# Designing a Minibinder for a Glutaredoxin Domain

The target was a eukaryotic glutaredoxin domain-containing protein.

Target sequence: MALQKAKDIVSTNPVVVFSKSYCPFCVDVKQLLQQLGASFKAIELDKESDGSDIQAALAEWTGQRTVPNVFIGGKHIGGCDSTMALHKEGKLVPLLTEAGAITKSSV

Starting binder sequence: QRKKFLNLIRKLAVKVTKAQYEGLPEEEIKEVEEFFESMSEAQLLKYFKKYKKLSKKNKKVRRVFDEFFYLQ

The two are predicted to dock like this:
């Protein structure tokens, strides 16, 4: 079932990005997470046989049909704009750290 | 004009995406077109700068730029 699959992925990974490989917004979000040194699981819906079903389930579950669809620590963050806003406000790195996606680095 | 320039950036961005992601079906190409159509002027200019920089490091993207701007 697509909804249970989406919930399982979100619950078992510190950061999940539901994505399409060719989407420029998705690329931006993944690049930001990589630049921050965050571990994340990207689910490329365009490459999944049930990708459209998963996307529909996410819309039903979260109210967001669009990609990127970002979860941190099991919490729905939103899309590209939401993720970038959190980073600009200095809130993204703490969320990633709390989720265990960023290892503490020495100063 | 500025409107015409922004439309050219949108067309360029689609061609760059097609060069980066070979073999996209037509429905996914339409989705890519919609992504760039929905972007603000500021977002389009950001992607233009990004793709211009990429064209100096990626031969496929560079070829798209050369063909698009008649540099061949």
């Amino acid at each position: 079932m697509a909804l249970q699959k989406a919930k399982d992925i979100v619950s078992t990974n510190p950061v999940v990005v539901f994505s399409k490989s060719y989407c420029p917004f998705c690329v931006d979000v993944k690049q930001l997470l990589q630049q921050l040194g965050a571990s994340f699981k990207a689910i490329e819906l365009d490459k999944e046989s049930d990708g459209s079903d998963i996307q529909a389930a996410l819309a039903e579950w979260t109210g967001q049909r669009t990609v990127p669809n970002v979860f941190i620590g099991g919490k729905h963050i939103g899309g590209c704009d939401s993720t970038m806003a959190l980073h600009k406000e200095g809130k993204l790195v703490p969320l990633l750290t709390e989720a265990g996606a960023i290892t503490k680095s020495s100063v | 004009q500025r409107k015409k320039f922004l439309n050219l950036i949108r067309k360029l961005a689609v061609k760059v995406t097609k060069a980066q992601y070979e073999g996209l079906p037509e429905e996914e190409i339409k989705e890519v077109e919609e992504f760039f159509e929905s972007m603000s002027e500021a977002q389009l200019l950001k992607y233009f700068k990004k793709y211009k920089k990429l064209s100096k490091k990626n031969k496929k993207v560079r070829r798209v730029f050369d063909e698009f701007f008649y540099l061949q």

All structures here were modeled, so every outcome and effect on binding is a prediction, not a measurement.

## The contacts at target Tyr22 and Pro24

The first design put phenylalanine in place of both Leu24 and Tyr47 of the binder, and was inferior by the score to the starting sequence, the initial reference. Loop residue Leu24 had rested against target Tyr22. Tyr47, in helix 3, had packed and hydrogen-bonded with target Asp28 and Pro24, the latter through its backbone. Phenylalanine lacks the hydroxyl for such bonds, but without a reliable pose neither change could be singled out.

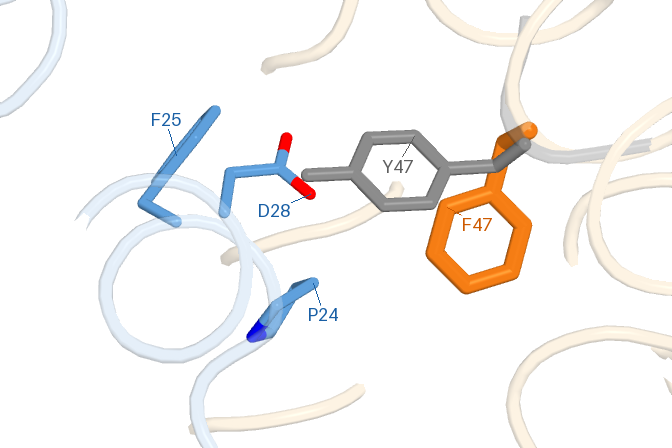
Phenylalanine in place of Tyr47, overlaid on the earlier pose near target Pro24, Phe25 and Asp28, with the old side chain gray, the new one orange and the target blue. The close-ups each come from a single predicted structure, whose polar contacts are dashed; some don't hold up in repeat predictions, and the text doesn't count them.

Glutamine in place of binder Glu28, with arginine in place of Lys52, was superior by the score and became the reference. Position 28, in helix 2, lay against target Tyr22 before and after, while position 52 had no lasting target contact. Removing a charge near target Asp46 may have eased repulsion, though the changes were not separated.

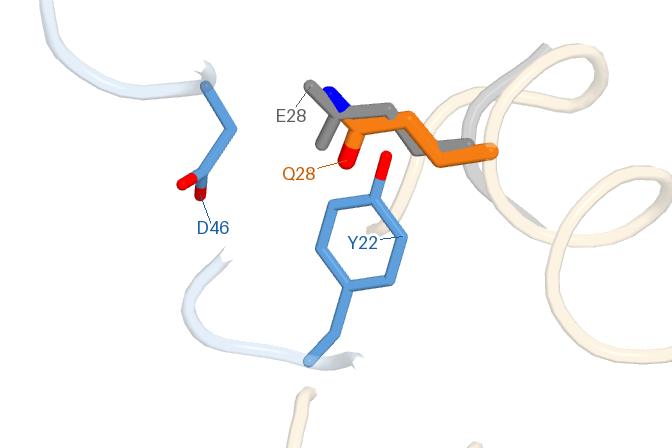
Glutamine in place of Glu28, with target Tyr22 and Asp46.

Tyrosine in place of Phe36, in the binder's helix 2, proved superior by the score and was carried forward. Both rings packed against target Pro24, as aromatic faces often do with proline. The hydroxyl made no new bond to the target, so the contacts left the gain unexplained.

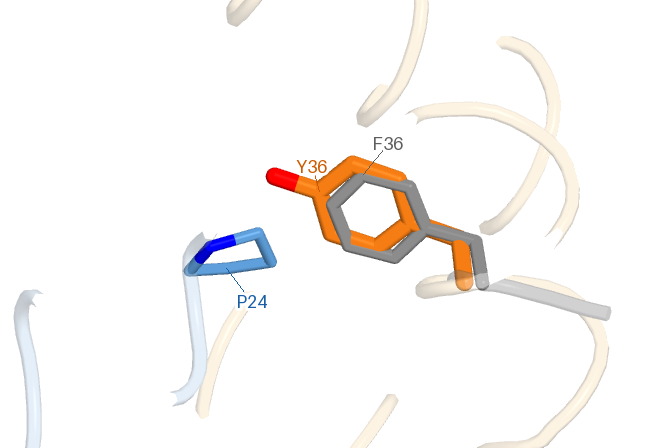
Tyrosine in place of Phe36, with target Pro24.

With histidine in place of both Tyr21 and Tyr47, the binder was superior by the score, and both changes were kept. In the loop, His21 still touched target Ser21 and Tyr22 but lost the hydrogen bond to the serine's backbone. His47 likewise lost the bond to target Pro24, keeping its packing and its bond to target Asp28. Smaller polar rings apparently sufficed, although lost bonds could not explain an improvement.

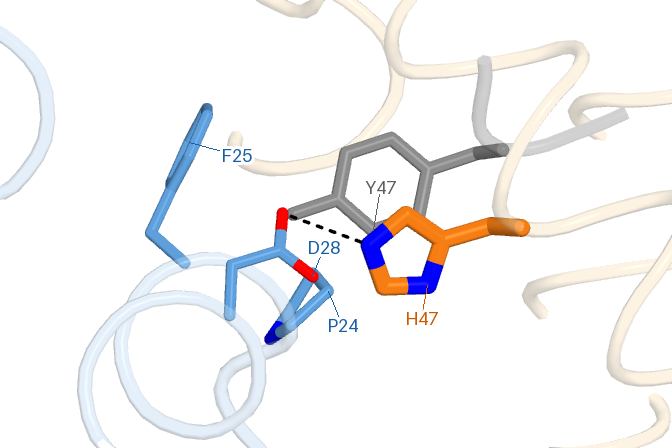
Histidine in place of Tyr47, with target Pro24, Phe25 and Asp28.

## Helix 2 and its neighboring loops

Alanine in place of binder Glu31, with glutamine in place of Ser38, was inferior by the score. Glu31 had formed a salt bridge with target Lys20 and had packed and hydrogen-bonded with target Tyr22. Alanine only grazed that tyrosine, although binder Thr17 gained contact with it. Position 38 just brushed target Phe25 either way, making the missing carboxylate the likelier cause.

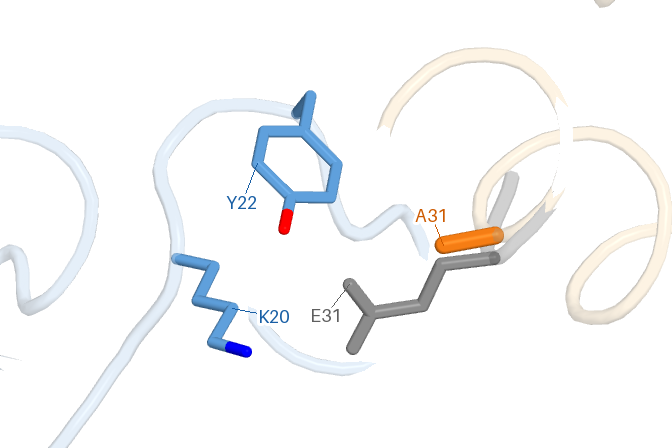
Alanine in place of Glu31, with target Lys20 and Tyr22.

Leucine in place of binder Glu31 and tyrosine in place of Met39 gave a design far inferior by the score. No trustworthy pose emerged. Leucine could not reproduce the glutamate's polar bonds, and a rigid ring may have fitted poorly where the flexible loop methionine had covered target Pro24 and Phe25.

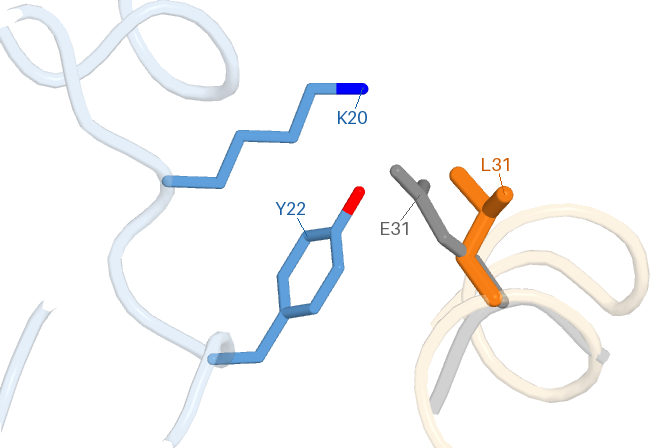
Leucine in place of Glu31, overlaid on the earlier pose by target Lys20 and Tyr22.

Next came alanine in place of binder Gln28 and arginine in place of Tyr36, a pair far inferior by the score. Ala28 still touched target Tyr22, and Arg36 still touched target Pro24. The retained contacts did not explain the drop, though alanine offers less surface and arginine may be a poor substitute for a ring against proline.

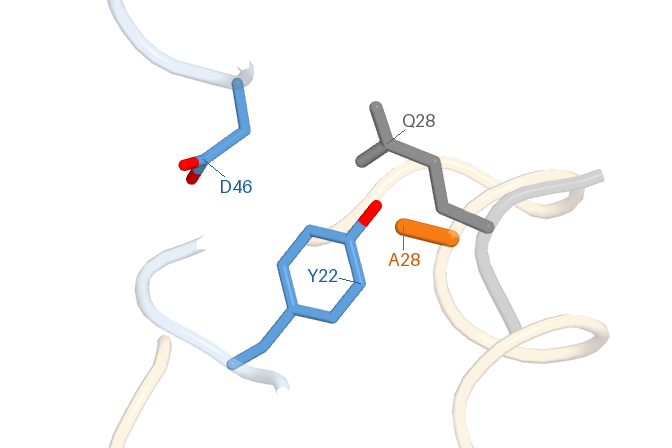
Alanine in place of Gln28, with target Tyr22 and Asp46.

Glutamine in place of binder Leu24, on its own, was far inferior by the score. Leucine had packed against target Tyr22, whereas glutamine held no consistent contact. The tyrosine ring seemed to need a nonpolar partner here.

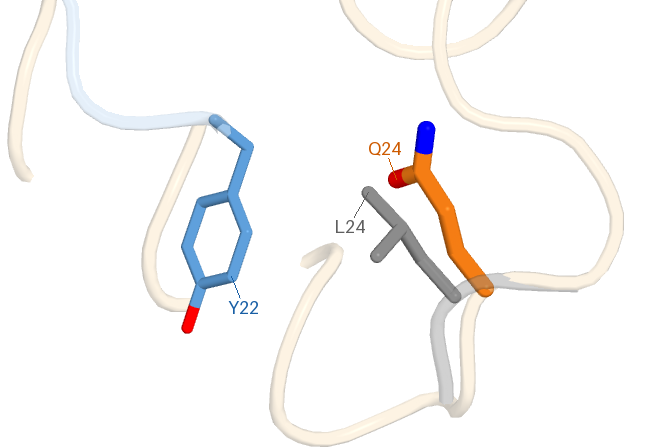
Glutamine in place of Leu24, with target Tyr22.

A binder with tyrosine in place of Gln28 and tryptophan in place of Glu31 was far inferior by the score. Both original residues had lain against target Tyr22, and the new design could not be placed with confidence. The bulky rings may have crowded that tyrosine, and tryptophan offered no charge for target Lys20.

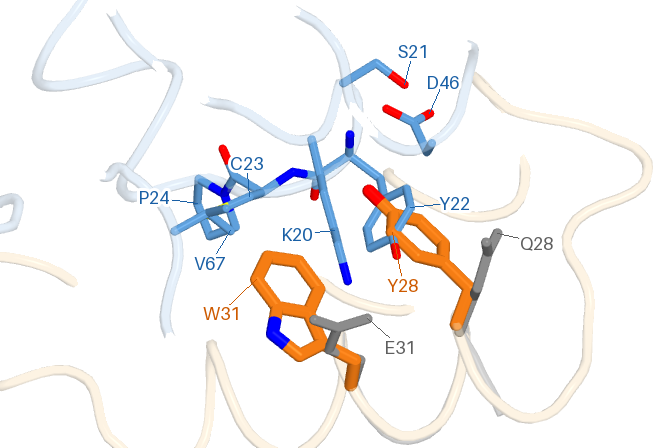
Tyrosine in place of Gln28 and tryptophan in place of Glu31, overlaid on the earlier pose near target Lys20, Tyr22 and Asp46.

Leucine in place of binder Glu31, this time alone, was far inferior by the score. The pose was again uncertain, so this change could disrupt the model without Tyr39. Alanine, leucine and tryptophan all lacked the carboxylate that engaged target Lys20 and Tyr22, suggesting that nonpolar packing could not replace it.

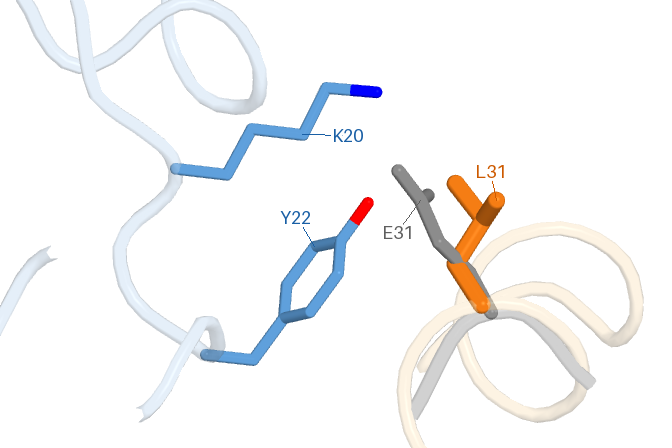
Leucine in place of Glu31, superimposed on the earlier pose with target Lys20 and Tyr22.

## The target helix from Pro24 to Gln31

Aspartate in place of binder Glu27, with arginine in place of Lys50, was superior by the score and became the reference. Position 27 had no stable target contact either way. In helix 3, Lys50 had formed a salt bridge with target Asp28 and a hydrogen bond with target Gln31. Arg50 instead lay against target Val27, and binder His47 gained a hydrogen bond to the backbone of target Pro24. This rearrangement may have helped, but neither change was tested alone.

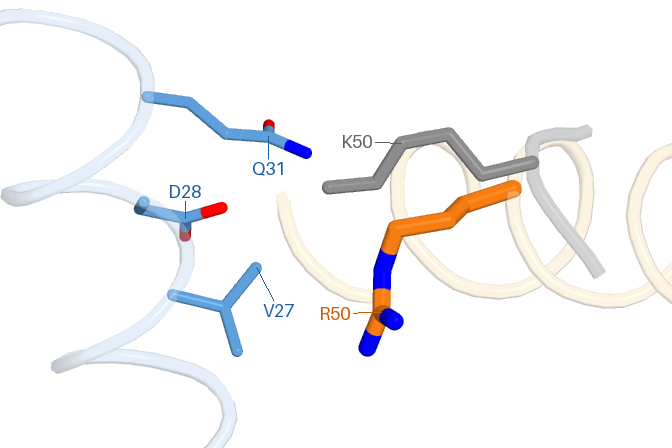
Arginine in place of Lys50, with target Val27, Asp28 and Gln31.

Isoleucine in place of binder Leu24 and leucine in place of Phe35 were together far inferior by the score. Ile24 still met target Tyr22. Phe35, in helix 2, had spanned target Tyr22, Cys23, Pro24 and Phe25, but leucine reached only the proline and phenylalanine. Binder Glu31 also lost its hold on target Lys20 and Tyr22. New hydrogen bonds, from binder His21 to target Ser21 and binder Gln28 to target Tyr22, apparently did not compensate.

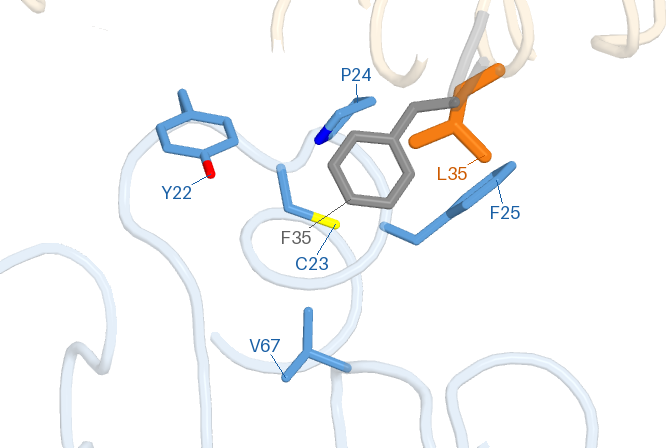
Leucine in place of Phe35, with target Tyr22, Cys23, Pro24 and Phe25.

Alanine in place of binder Ser38, with arginine in place of Lys49, was about level by the score and was not kept. Alanine packed against target Phe25, which serine had only skimmed, while binder Arg50 left target Val27. Position 49 made no regular target contact. The extra packing brought no evident net benefit.

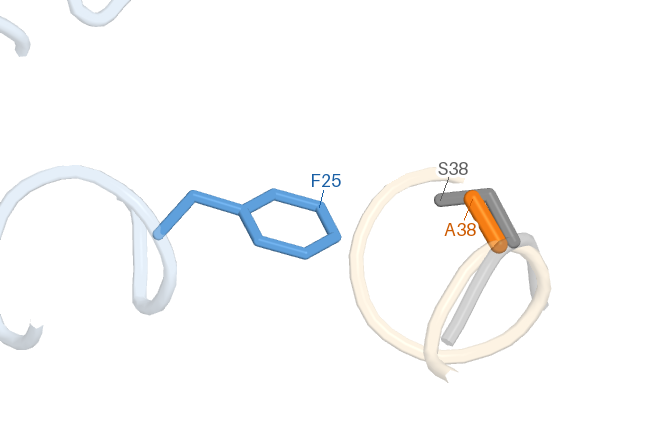
Alanine in place of Ser38, with target Phe25.

## Around the target's Tyr22 loop

Valine in place of Thr17, in the binder's helix 1, was inferior by the score. Threonine had packed against target Tyr22, but the similarly sized valine scarcely reached it, so the hydroxyl may have helped position the residue. Farther away, binder Arg50 moved from target Val27 to Asp28 and Gln31. Binder Lys46 lost its salt bridge to target Asp28, and His47 its bond to the target backbone.

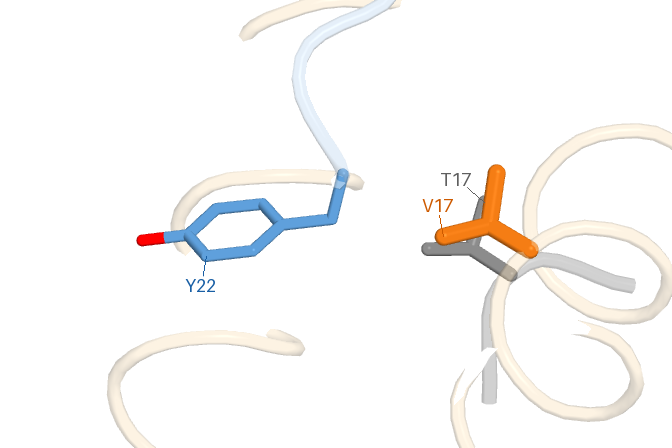
Valine in place of Thr17, with target Tyr22.

Alanine in place of binder Phe35, combined with isoleucine in place of Leu54, was inferior by the score. Alanine kept contact with target Pro24 and Phe25 but lost Tyr22 and Cys23. Binder Arg50 again bonded to target Asp28 and Gln31, while the Lys46 salt bridge and His47's bond to the target backbone disappeared. Position 54 had no persistent target contact, pointing to the missing ring as the likelier cause.

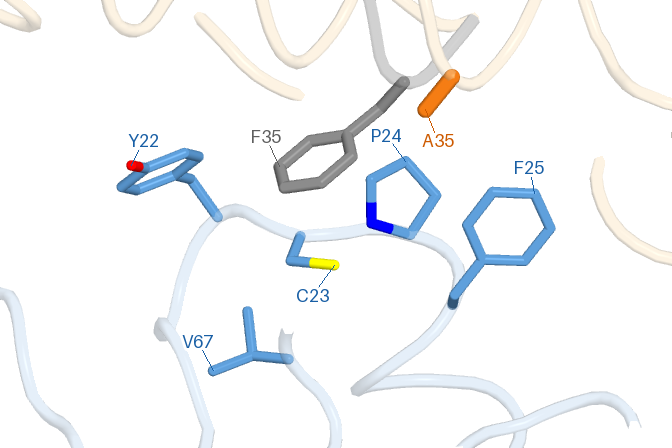
Alanine in place of Phe35, with target Tyr22, Cys23, Pro24 and Phe25.

Asparagine in place of binder Ser40 left the design essentially unchanged by the score, and the reference stood. Neither loop residue steadily touched the target. Binder His47 lost its bond to the backbone of target Pro24, suggesting that this bond mattered little by itself.

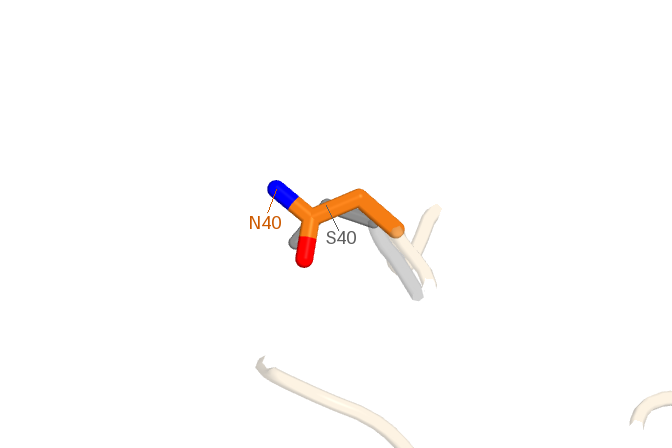
Asparagine in place of Ser40, with no target residue near enough to be drawn.

Alanine in place of binder Phe35, now alone, was inferior by the score. Contact with target Tyr22 and Cys23 again vanished, and helix 3 rearranged much as it had with Val17, while binder His21 gained a bond to the backbone of target Ser21. The ring's reach seemed to matter, since neither alanine nor leucine matched it. Leucine's larger drop may also have involved the accompanying Ile24.

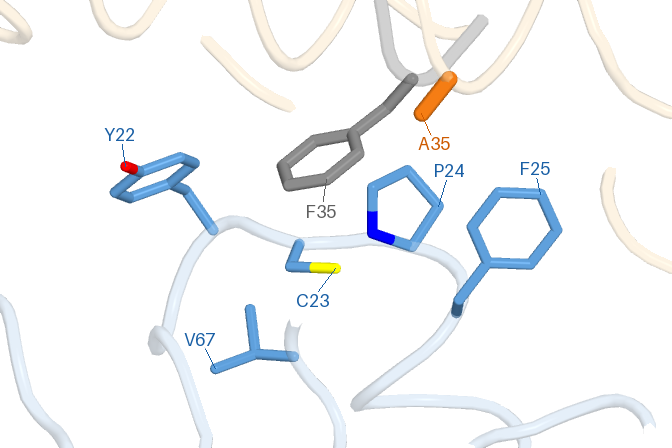
Alanine alone in place of Phe35, with target Tyr22, Cys23, Pro24 and Phe25.

## What the target wants from a binder

The best design was the reference that introduced Asp27 and Arg50, and it also carried His21, Gln28, Tyr36, His47 and Arg52. It was far superior by the score to the starting binder, with a confidently modeled interface.

Final binder sequence: QRKKFLNLIRKLAVKVTKAQHEGLPEDQIKEVEEFYESMSEAQLLKHFKRYRKLSKKNKKVRRVFDEFFYLQ

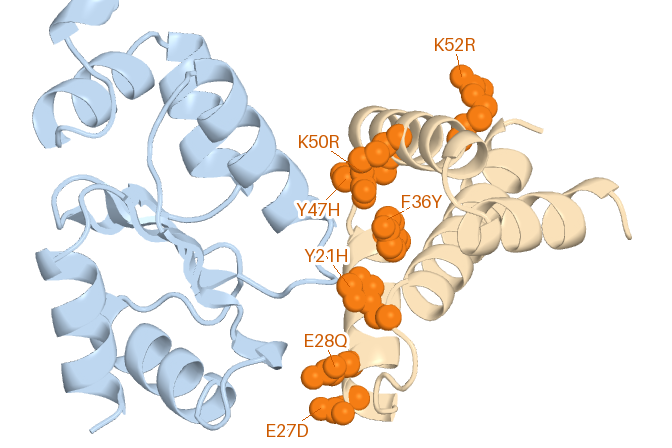
The final complex, with the target pale blue, the binder pale orange and side chains that differ from the start as orange spheres.

The predictions favored surrounding target Tyr22 with binder Thr17, His21, Leu24, Gln28, Val32 and Phe35, while the carboxylate of Glu31 bonded to both that tyrosine and target Lys20. Over target Pro24, they favored aromatic rings at binder positions 35 and 36, with Met39 alongside. In helix 3, the preferred arrangement had Lys46 and His47 as charged and polar partners for target Asp28, and Arg50 against target Val27.

Single changes supported Thr17, Leu24, Glu31, Phe35 and Tyr36 most directly. The other retained changes came in pairs, and Val32 and Lys46 were never varied. The predictions argued against glutamine at binder position 24, nonpolar residues at 31, smaller side chains at 35 and valine at 17. The changes tried at 38, 40 and 49 offered no predicted gain.